# Nanobody replacements against a prefoldin subunit

The target was a prefoldin subunit from Digenea.

Target sequence: MSADPEVKRAIEAHRQQTIVANQQINILNAQLEALTMKHRRSELVEQELKALPTETVVYKALGRMFLRKSVNTITEDILKERLIIDNNMETLKVKICSLQKNKEAVSSNLSESKEALRELLSSKQQA

Starting nanobody, numbered sequentially along the chain: QVQLQESGGGLVQAGGSLRLSCAASGRTFSQYVMGWFRQAPGKEREFVATVNTFGTKTVYADFVKGRFTLSRDNAKNMVYLQMNSLKPEDTAVYYCGALDPFLATLLFGGYQYWGQGTQVTVSS

The two are predicted to dock like this:
């Protein structure tokens, strides 16, 4: 089948949309992996703190300063931070899923448009 | 931005129960991590509980020890704190707060919006 210029432009537009969507998905996946690693490290730190006596004093770094905190206070801080990490991980997963569904819908719509155009061109050739 | 209004405070005997409510108005309540804090006279405001945007995970301060339950209803823009087995030490003004979780990861993560507070008094 010789290629219609409109079909070629539609195929190229679909290819560009797919490339952009894949680039966006890759960026979000990289962010999700970074948050997953932070989450894992948070769990390991909590495990280490639980092995200490509850009266143990721990110092938390703030730049050049150290804050004296109890094990319970540091544990509470870690749990609050992890809740935020979890929230952002779930939000990224939802965005990735949405982008994947949109990409599939665009591909399906393009295939239907190509078929409709092909049929139109075939009927014009008979005339 | 969101506006918060607490209710449900009052006077209760030790061992009793109260349910605090936080009504939210404004855009996109479901995008905020929600929390409860309290402040007794002469003391600093302290963390009580927080719940993620989806309502699926909670964190409680150590002193809660299973006595309080935090929940949210995103359809009604409401947050609830069920407080059981109340002690005189729980006497405080209780504040509802809202936090944008993506801004919290960029900055030092303070809650950005606060209600006016509701008084809880627990008598012995």
């Amino acid at each position: 089948m010789s290629a219609d210029p409109e079909v070629k432009r539609a195929i190229e537009a679909h290819r560009q949309q797919t490339i952009v969507a894949n680039q966006q998905i890759n960026i979000l996946n990289a962010q999700l992996e970074a948050l997953t690693m932070k989450h894992r490290r948070s769990e390991l730190v909590e495990q280490e703190l639980k092995a200490l006596p509850t009266e143990t004093v721990v110092y938390k770094a703030l730049g050049r300063m150290f804050l004296r905190k109890s094990v319970n206070t540091i544990t509470e801080d870690i749990l609050k931070e992890r809740l935020i990490i979890d929230n952002n991980m779930e939000t990224l997963k939802v965005k990735i899923c949405s982008l994947q569904k949109n990409k599939e819908a665009v591909s399906s719509n393009l295939s239907e448009s190509k078929e409709a155009l092909r049929e139109l061109l075939s009927s014009k050739q008979q005339a | 931005q969101v506006q918060l209004q607490e209710s449900g405070g009052g006077l209760v005997q030790a061992g009793g129960s109260l349910r605090l409510s936080c009504a939210a108005s404004g855009r996109t309540f479901s995008q905020y991590v929600m929390g409860w804090f309290r402040q007794a006279p002469g003391k600093e405001r302290e963390f009580v509980a927080t719940v993620n945007t989806f309502g699926t995970k909670t964190v409680y301060a150590d002193f809660v020890k299973g006595r309080f339950t935090l929940s949210r209803d995103n359809a009604k823009n409401m947050v609830y704190l069920q407080m059981n087995s109340l002690k005189p030490e729980d006497t405080a003004v209780y504040y509802c707060g809202a936090l944008d979780p993506f801004l919290a990861t960029l900055l030092f993560g303070g809650y950005q919006y606060w209600g006016q507070g509701t008084q809880v008094t627990v008598s012995s």

All structures and effects described here came from structure prediction, and no binding was measured.

## CDR2 and CDR3 around target Asn87 and Asn88

The first mutant combined T53D in CDR2 with F102Q in CDR3 and was predicted to impair binding severely relative to the starting nanobody, the initial baseline. Thr53 had packed against target Asn87, making both backbone and side-chain hydrogen bonds, while Phe102 had rested on target Asn88 and Thr91. The mutant could not be placed reliably on the target. Aspartate adds a charge and glutamine lacks a broad aromatic face, so either replacement might have disturbed this patch.

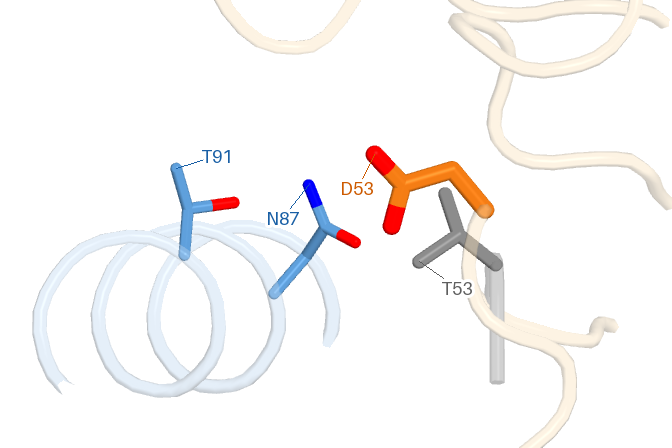
T53D beside target Asn87 and Thr91, with the old side chain in gray, the new one in orange and target residues in blue. Here and below, any dashes link polar atoms that lie close in one sampled model; only those that persist from model to model count as bonds in the text.

N52Q in CDR2, with T105G in CDR3, was also predicted to impair binding greatly. Binder Asn52 had lain against target Leu83 and Asn87, whereas Thr105 only grazed target Ile84 and Asn88. No dependable binding geometry emerged. Glutamine carries the same amide one carbon farther out, perhaps too far for this spot, and glycine may have loosened the loop.

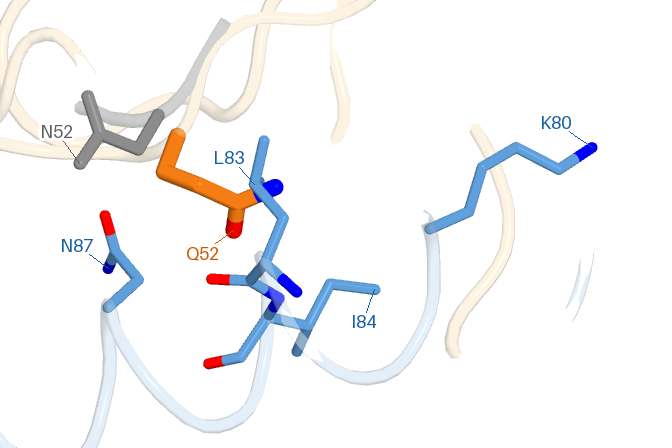
N52Q overlaid on the baseline pose, near target Lys80, Leu83, Ile84 and Asn87.

Pairing T58D in CDR2 with F102V was predicted to impair binding, though less drastically. Thr58 had made only a glancing contact with target Leu83, and the mutant's placement was uncertain. Valine is short and branched, and probably could not cover target Asn88 and Thr91 as the phenyl ring had, but the new charge at binder position 58 may also have contributed.

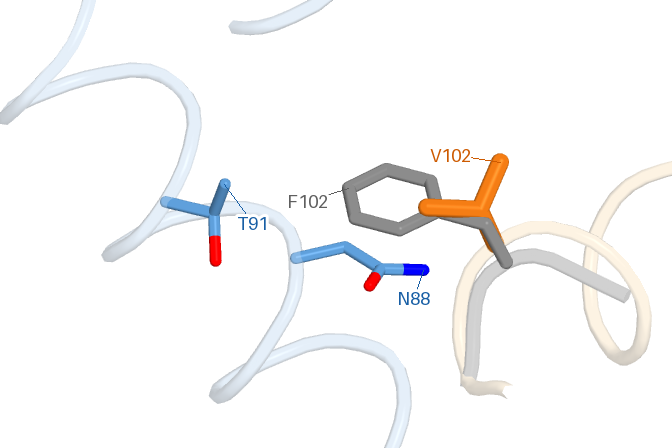
F102V with target Asn88 and Thr91.

For T53R together with A104L in CDR3, the prediction was a large impairment of binding. The model found no convincing arrangement of the two proteins. Arginine replaced the compact threonine that had hydrogen-bonded to target Asn87, and leucine enlarged a residue that had just brushed target Ile84. Crowding at either position was plausible. The baseline remained the starting nanobody.

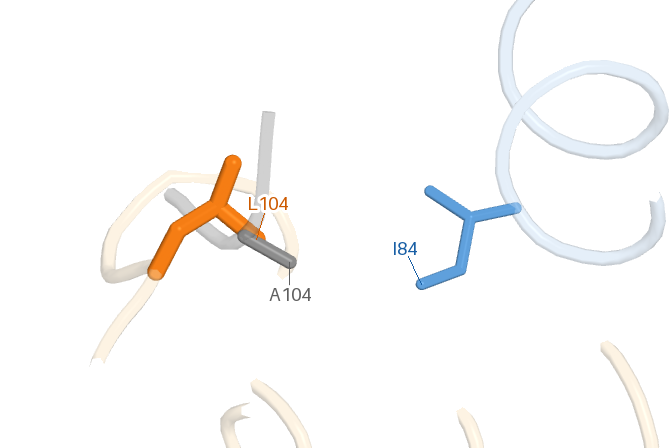
A104L next to target Ile84, superimposed on the baseline pose.

## The flanks of the site, from target Asp86 to Thr91

The mutant carrying K57S in CDR2 and P101G in CDR3 was predicted to impair binding sharply. Lys57 had packed against target Asp86 and formed a salt bridge with it, and Pro101 had lightly touched target Ile84, Asn87 and Asn88. Serine cannot make a salt bridge, and glycine frees a backbone that proline restrains. With no trustworthy model of the complex, neither loss could be singled out.

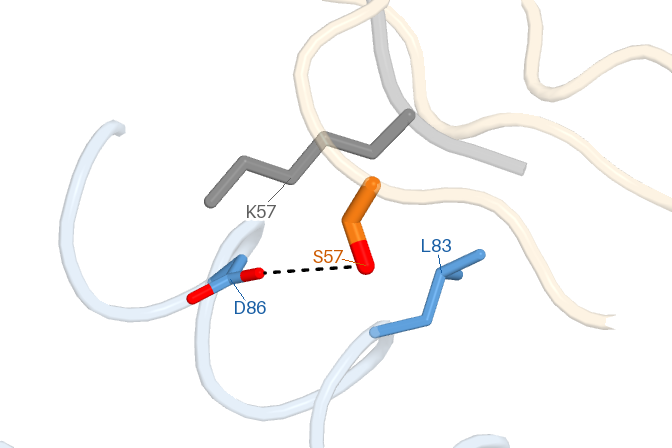
K57S with target Leu83 and Asp86.

F54Y in CDR2, combined with L106A in CDR3, was predicted to improve binding. Phe54 had packed on target Glu90. Tyrosine kept that contact and added hydrogen bonds to the backbone and side chain of target Thr91, as might be expected of a ring that now carried a hydroxyl.

Leu106 had made no consistent target contact, and Ala106 only skimmed target Ile84. However, the neighboring binder Leu107 now packed against target Glu81 and Ile84, possibly because the smaller alanine let CDR3 settle differently. Either loop could have supplied the gain. Both replacements were carried into the new baseline.

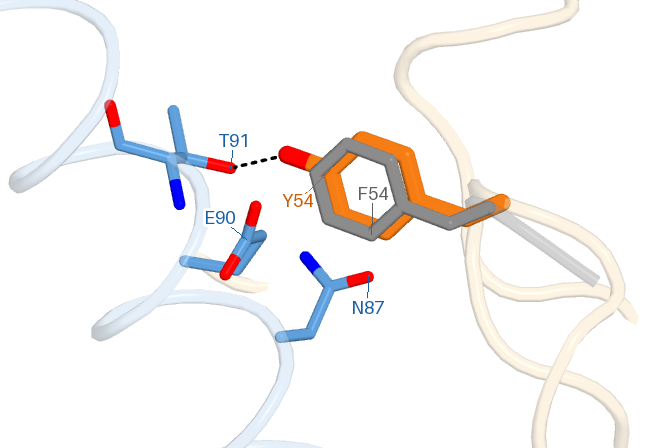
F54Y with target Asn87, Glu90 and Thr91.

Two CDR2 replacements, N52L and Y54Q, were together predicted to impair binding heavily against this baseline. Leucine removed the polar amide that had lain against target Leu83 and Asn87. Glutamine can form hydrogen bonds, but it lacks the reach and flat surface with which Tyr54 had engaged target Glu90 and Thr91. These explanations remained tentative because the mutant had no well-defined position on the target.

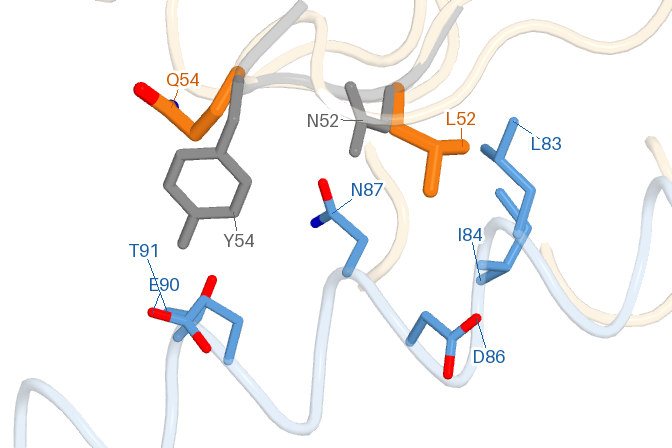
Y54Q and N52L mapped onto the baseline pose, with target Leu83, Ile84, Asp86, Asn87, Glu90 and Thr91.

K57A with L107Y in CDR3 was predicted to impair binding by a wide margin. In the baseline, Lys57 formed its salt bridge with target Asp86, and Leu107 lay on target Glu81 and Ile84. The mutant removed a charge from one loop and put a larger, more polar side chain in the other. Its modelled complex was too uncertain to show whether one change or the combination was responsible.

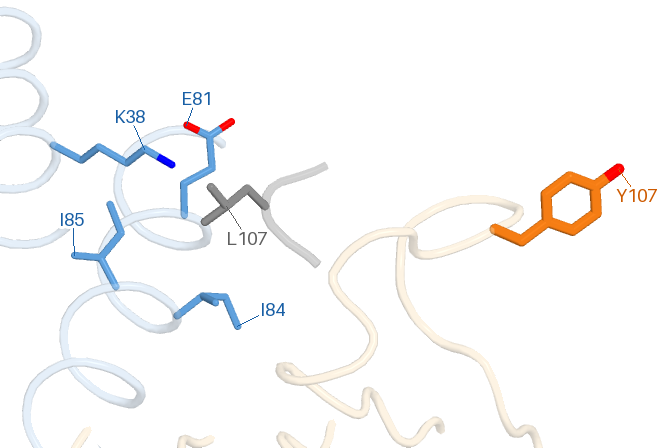
L107Y placed on the baseline pose, among target Lys38, Glu81, Ile84 and Ile85.

## The aromatic residues around target Thr91

A large impairment of binding was predicted for Y54L plus P101L. Leucine at binder position 54 had no hydroxyl to offer target Thr91. Pro101, which in this baseline made a backbone hydrogen bond to target Asn88, gave way to a bulkier residue with a freer backbone. The mutant did not dock convincingly, perhaps because polar contacts from both loops were disturbed at once.

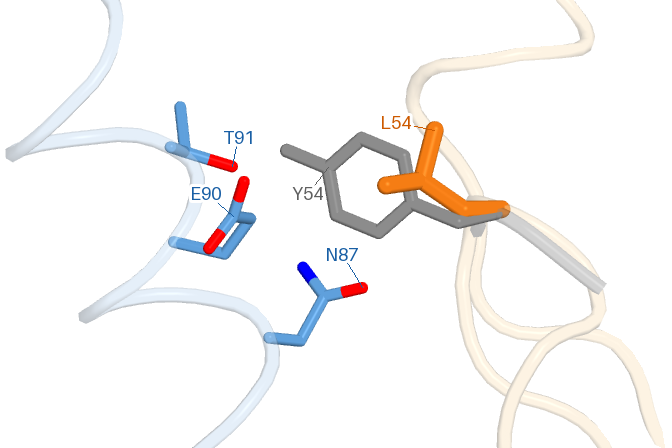
Y54L overlaid on the baseline pose, near target Asn87, Glu90 and Thr91.

V51L in CDR2 and F102Y were jointly predicted to impair binding strongly, although both were chemically conservative. Val51 had scarcely reached target Leu83, while Phe102 had packed on target Asn88 and Thr91. No reliable complex was obtained, and the old contacts did not explain so large an effect. The added hydroxyl may have lacked room, or leucine may have shifted the base of CDR2.

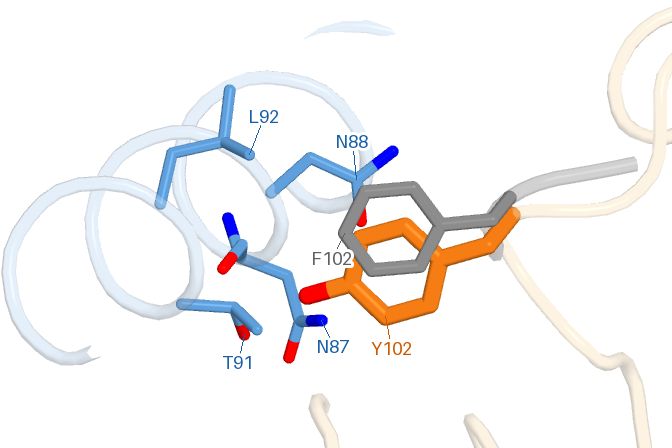
F102Y superimposed on the baseline pose, with target Asn87, Asn88, Thr91 and Leu92.

Introducing two histidines, Y54H and L107H, was predicted to impair binding severely. Histidine is aromatic but shorter than tyrosine, so it may have fallen short of target Thr91. At binder position 107, it offered less nonpolar surface than the leucine that had covered target Glu81 and Ile84. The mutant's orientation on the target was unresolved.

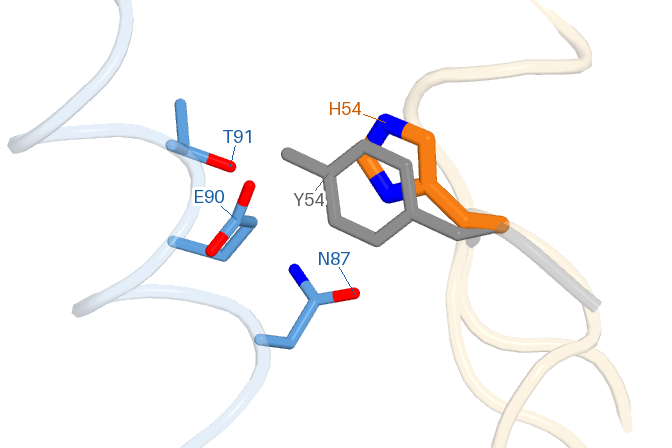
Y54H mapped onto the baseline pose, beside target Asn87, Glu90 and Thr91.

The next mutant, Y54N with F102L, was predicted to impair binding greatly. It removed both rings that had met target Thr91, one from each loop, and yielded no credible binding geometry. Asparagine was probably too short to reproduce the tyrosine's hydrogen bonds. Leucine preserved the hydrophobic character of Phe102 but not the flat face that had lain on target Asn88 and Thr91.

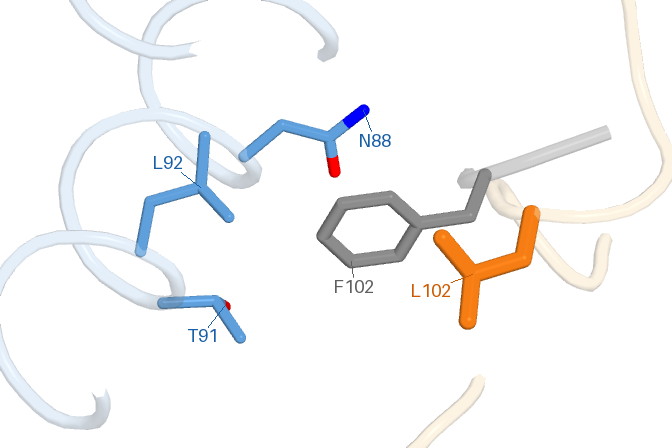
F102L placed on the baseline pose, with target Asn88, Thr91 and Leu92.

With Y54D and L107I, the predicted impairment of binding was again large. Aspartate put a negative charge where the tyrosine had packed on target Glu90, making repulsion plausible. Isoleucine branches closer to the backbone than leucine and may have fitted differently against target Glu81 and Ile84. The complex was too poorly defined to check either idea.

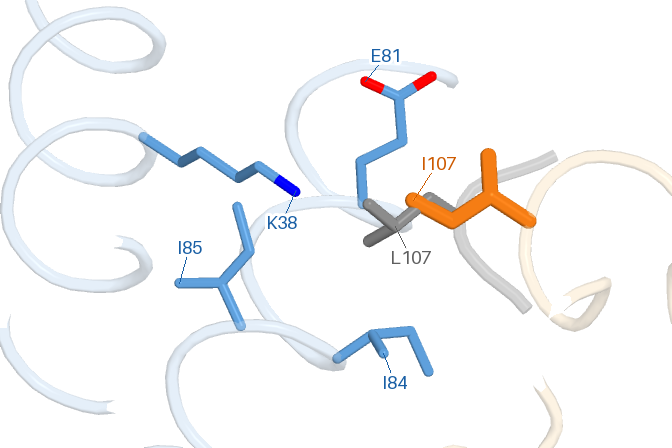
L107I overlaid on the baseline pose, among target Lys38, Glu81, Ile84 and Ile85.

Y54P, paired with F102L, was predicted to impair binding drastically, and no dependable placement was found. The ring contacts with target Asn88, Glu90 and Thr91 could no longer form as before. Proline also restricts the backbone and might have distorted CDR2 beside binder Thr53, the hydrogen-bonding partner of target Asn87. The baseline still carried only F54Y and L106A.

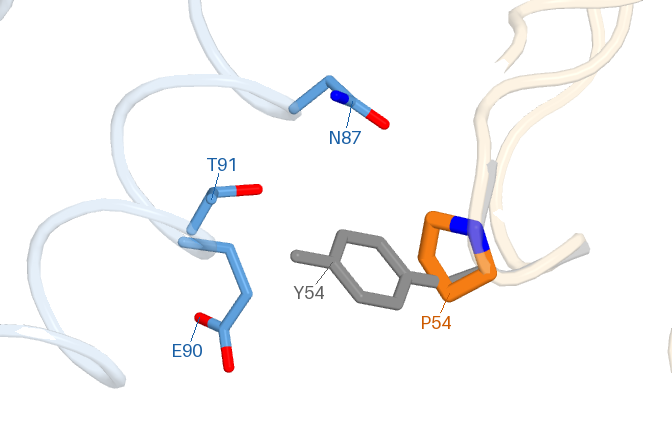
Y54P superimposed on the baseline pose, near target Asn87, Glu90 and Thr91.

## CDR1 and CDR3 around target Leu83 and Ile84

Combining V33I in CDR1 with F102R was predicted to impair binding strongly. Val33 had packed on target Leu83 and Ile84, and isoleucine added only one carbon to it. Arginine was the more radical change, putting a flexible, charged chain where a ring had covered target Asn88 and Thr91. That made F102R the likelier cause, although the mutant gave no reliable structure to support the inference.

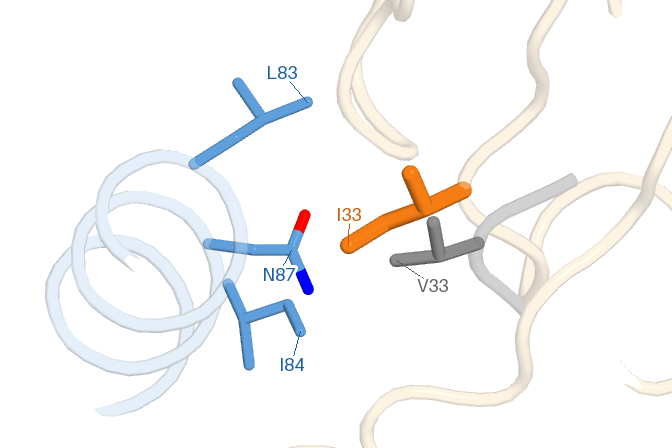
V33I with target Leu83, Ile84 and Asn87.

The CDR3 pair A104E and L107Y was predicted to improve binding. Tyr107 retained the leucine's packing on target Glu81 and Ile84, extended it to target Lys38 and Ile85, and hydrogen-bonded to target Asn88. A large ring with a polar tip appeared to suit this mix of hydrophobic and polar surface.

Neither Ala104 nor Glu104 contacted the target consistently. The visible gains therefore lay with tyrosine, but an indirect effect of glutamate could not be excluded. L107Y had fared very differently alongside K57A, showing how much its outcome depended on the accompanying replacement. Both A104E and L107Y joined the baseline.

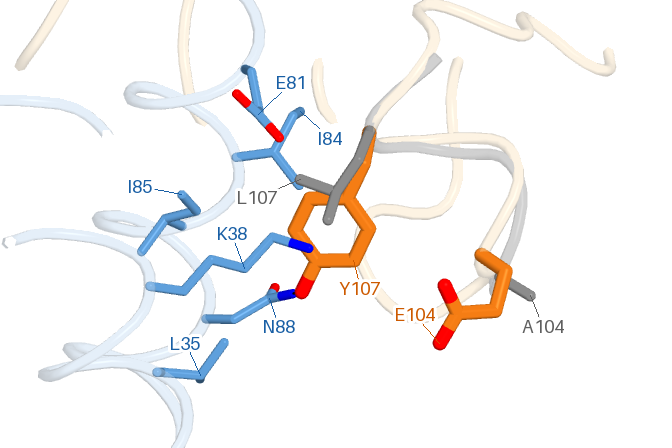
L107Y and A104E with target Leu35, Lys38, Glu81, Ile84, Ile85 and Asn88.

On this baseline, V33I with K57A was predicted to leave binding essentially unchanged. Ile33 kept the contacts with target Leu83 and Ile84 and also reached target Asn87. Ala57 gave up the salt bridge to target Asp86 and merely grazed target Leu83. Elsewhere, binder Ala106 gained packing on target Ile84, while Tyr107 lost its contact with target Ile85. Gains and losses may have balanced, and the salt bridge was evidently dispensable in this setting. Neither replacement was kept.

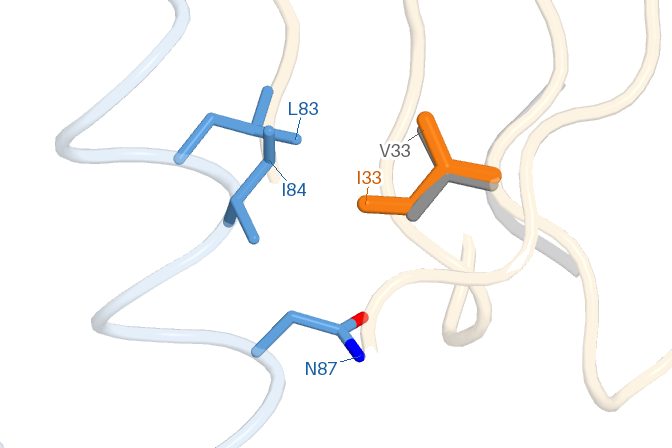
V33I beside target Leu83, Ile84 and Asn87.

V33I with Y54F was predicted to impair binding. Ile33 again added a contact with target Asn87. Phe54 still packed on target Glu90 but lost the hydrogen bonds to target Thr91. Binder Val59 also lost contact with target Lys80, as did Tyr107 with target Ile85. Since V33I had been tolerated in the preceding mutant, the missing hydroxyl was the more likely cause, though it was not tested alone. The baseline was retained.

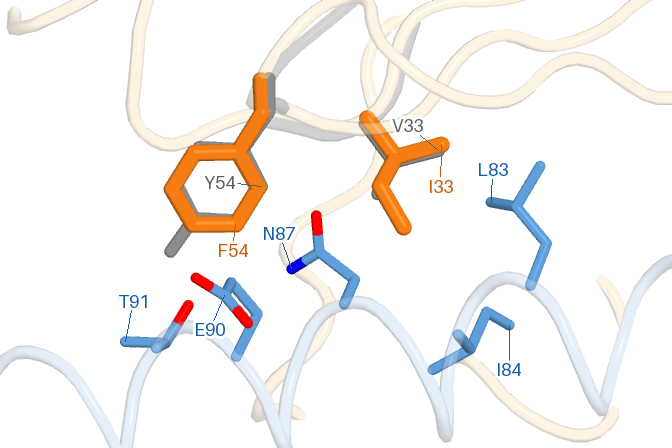
V33I and Y54F with target Leu83, Ile84, Asn87, Glu90 and Thr91.

## The interface as a whole

The best design carried F54Y, A104E, L106A and L107Y. It was predicted to improve binding greatly over the starting nanobody, although confidence in its modelled interface was only moderate.

Final sequence: QVQLQESGGGLVQAGGSLRLSCAASGRTFSQYVMGWFRQAPGKEREFVATVNTYGTKTVYADFVKGRFTLSRDNAKNMVYLQMNSLKPEDTAVYYCGALDPFLETAYFGGYQYWGQGTQVTVSS

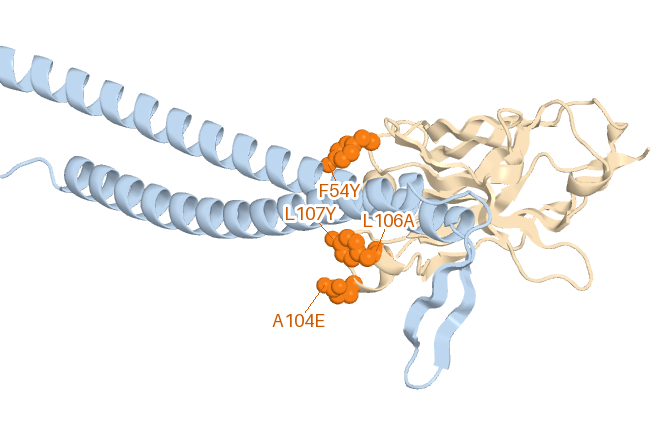
The final complex, with the target in pale blue, the binder in pale orange and side chains that differ from the start as orange spheres.

Every mutant carried two replacements, so preferences at single positions remained inferences. The predictions favored three binder aromatics along this helical site. Tyr54 packed on target Glu90 and hydrogen-bonded to target Thr91, while Phe102 covered target Asn88 and Thr91. Tyr107, accompanied by Glu104 and a small Ala106, spanned target Lys38, Glu81, Ile84 and Ile85 and hydrogen-bonded to target Asn88.

Between these rings, the models favored compact residues: polar Asn52 and Thr53 against target Asn87, Pro101 with its backbone bond to target Asn88, and nonpolar Val33 on target Leu83 and Ile84. Binder Val59 and framework Phe47, neither of which was varied, covered the stretch from target Glu76 to Leu83. The salt bridge from Lys57 to target Asp86 appeared optional in the final background, at least alongside V33I.

The predictions argued against longer or charged side chains at binder positions 52 and 53, against removing Pro101, and against histidine or isoleucine at 107. Most consistently, they favored keeping tyrosine at 54 and phenylalanine at 102, since every mutant that replaced either was predicted to impair binding, even when the difference at that position was a single hydroxyl.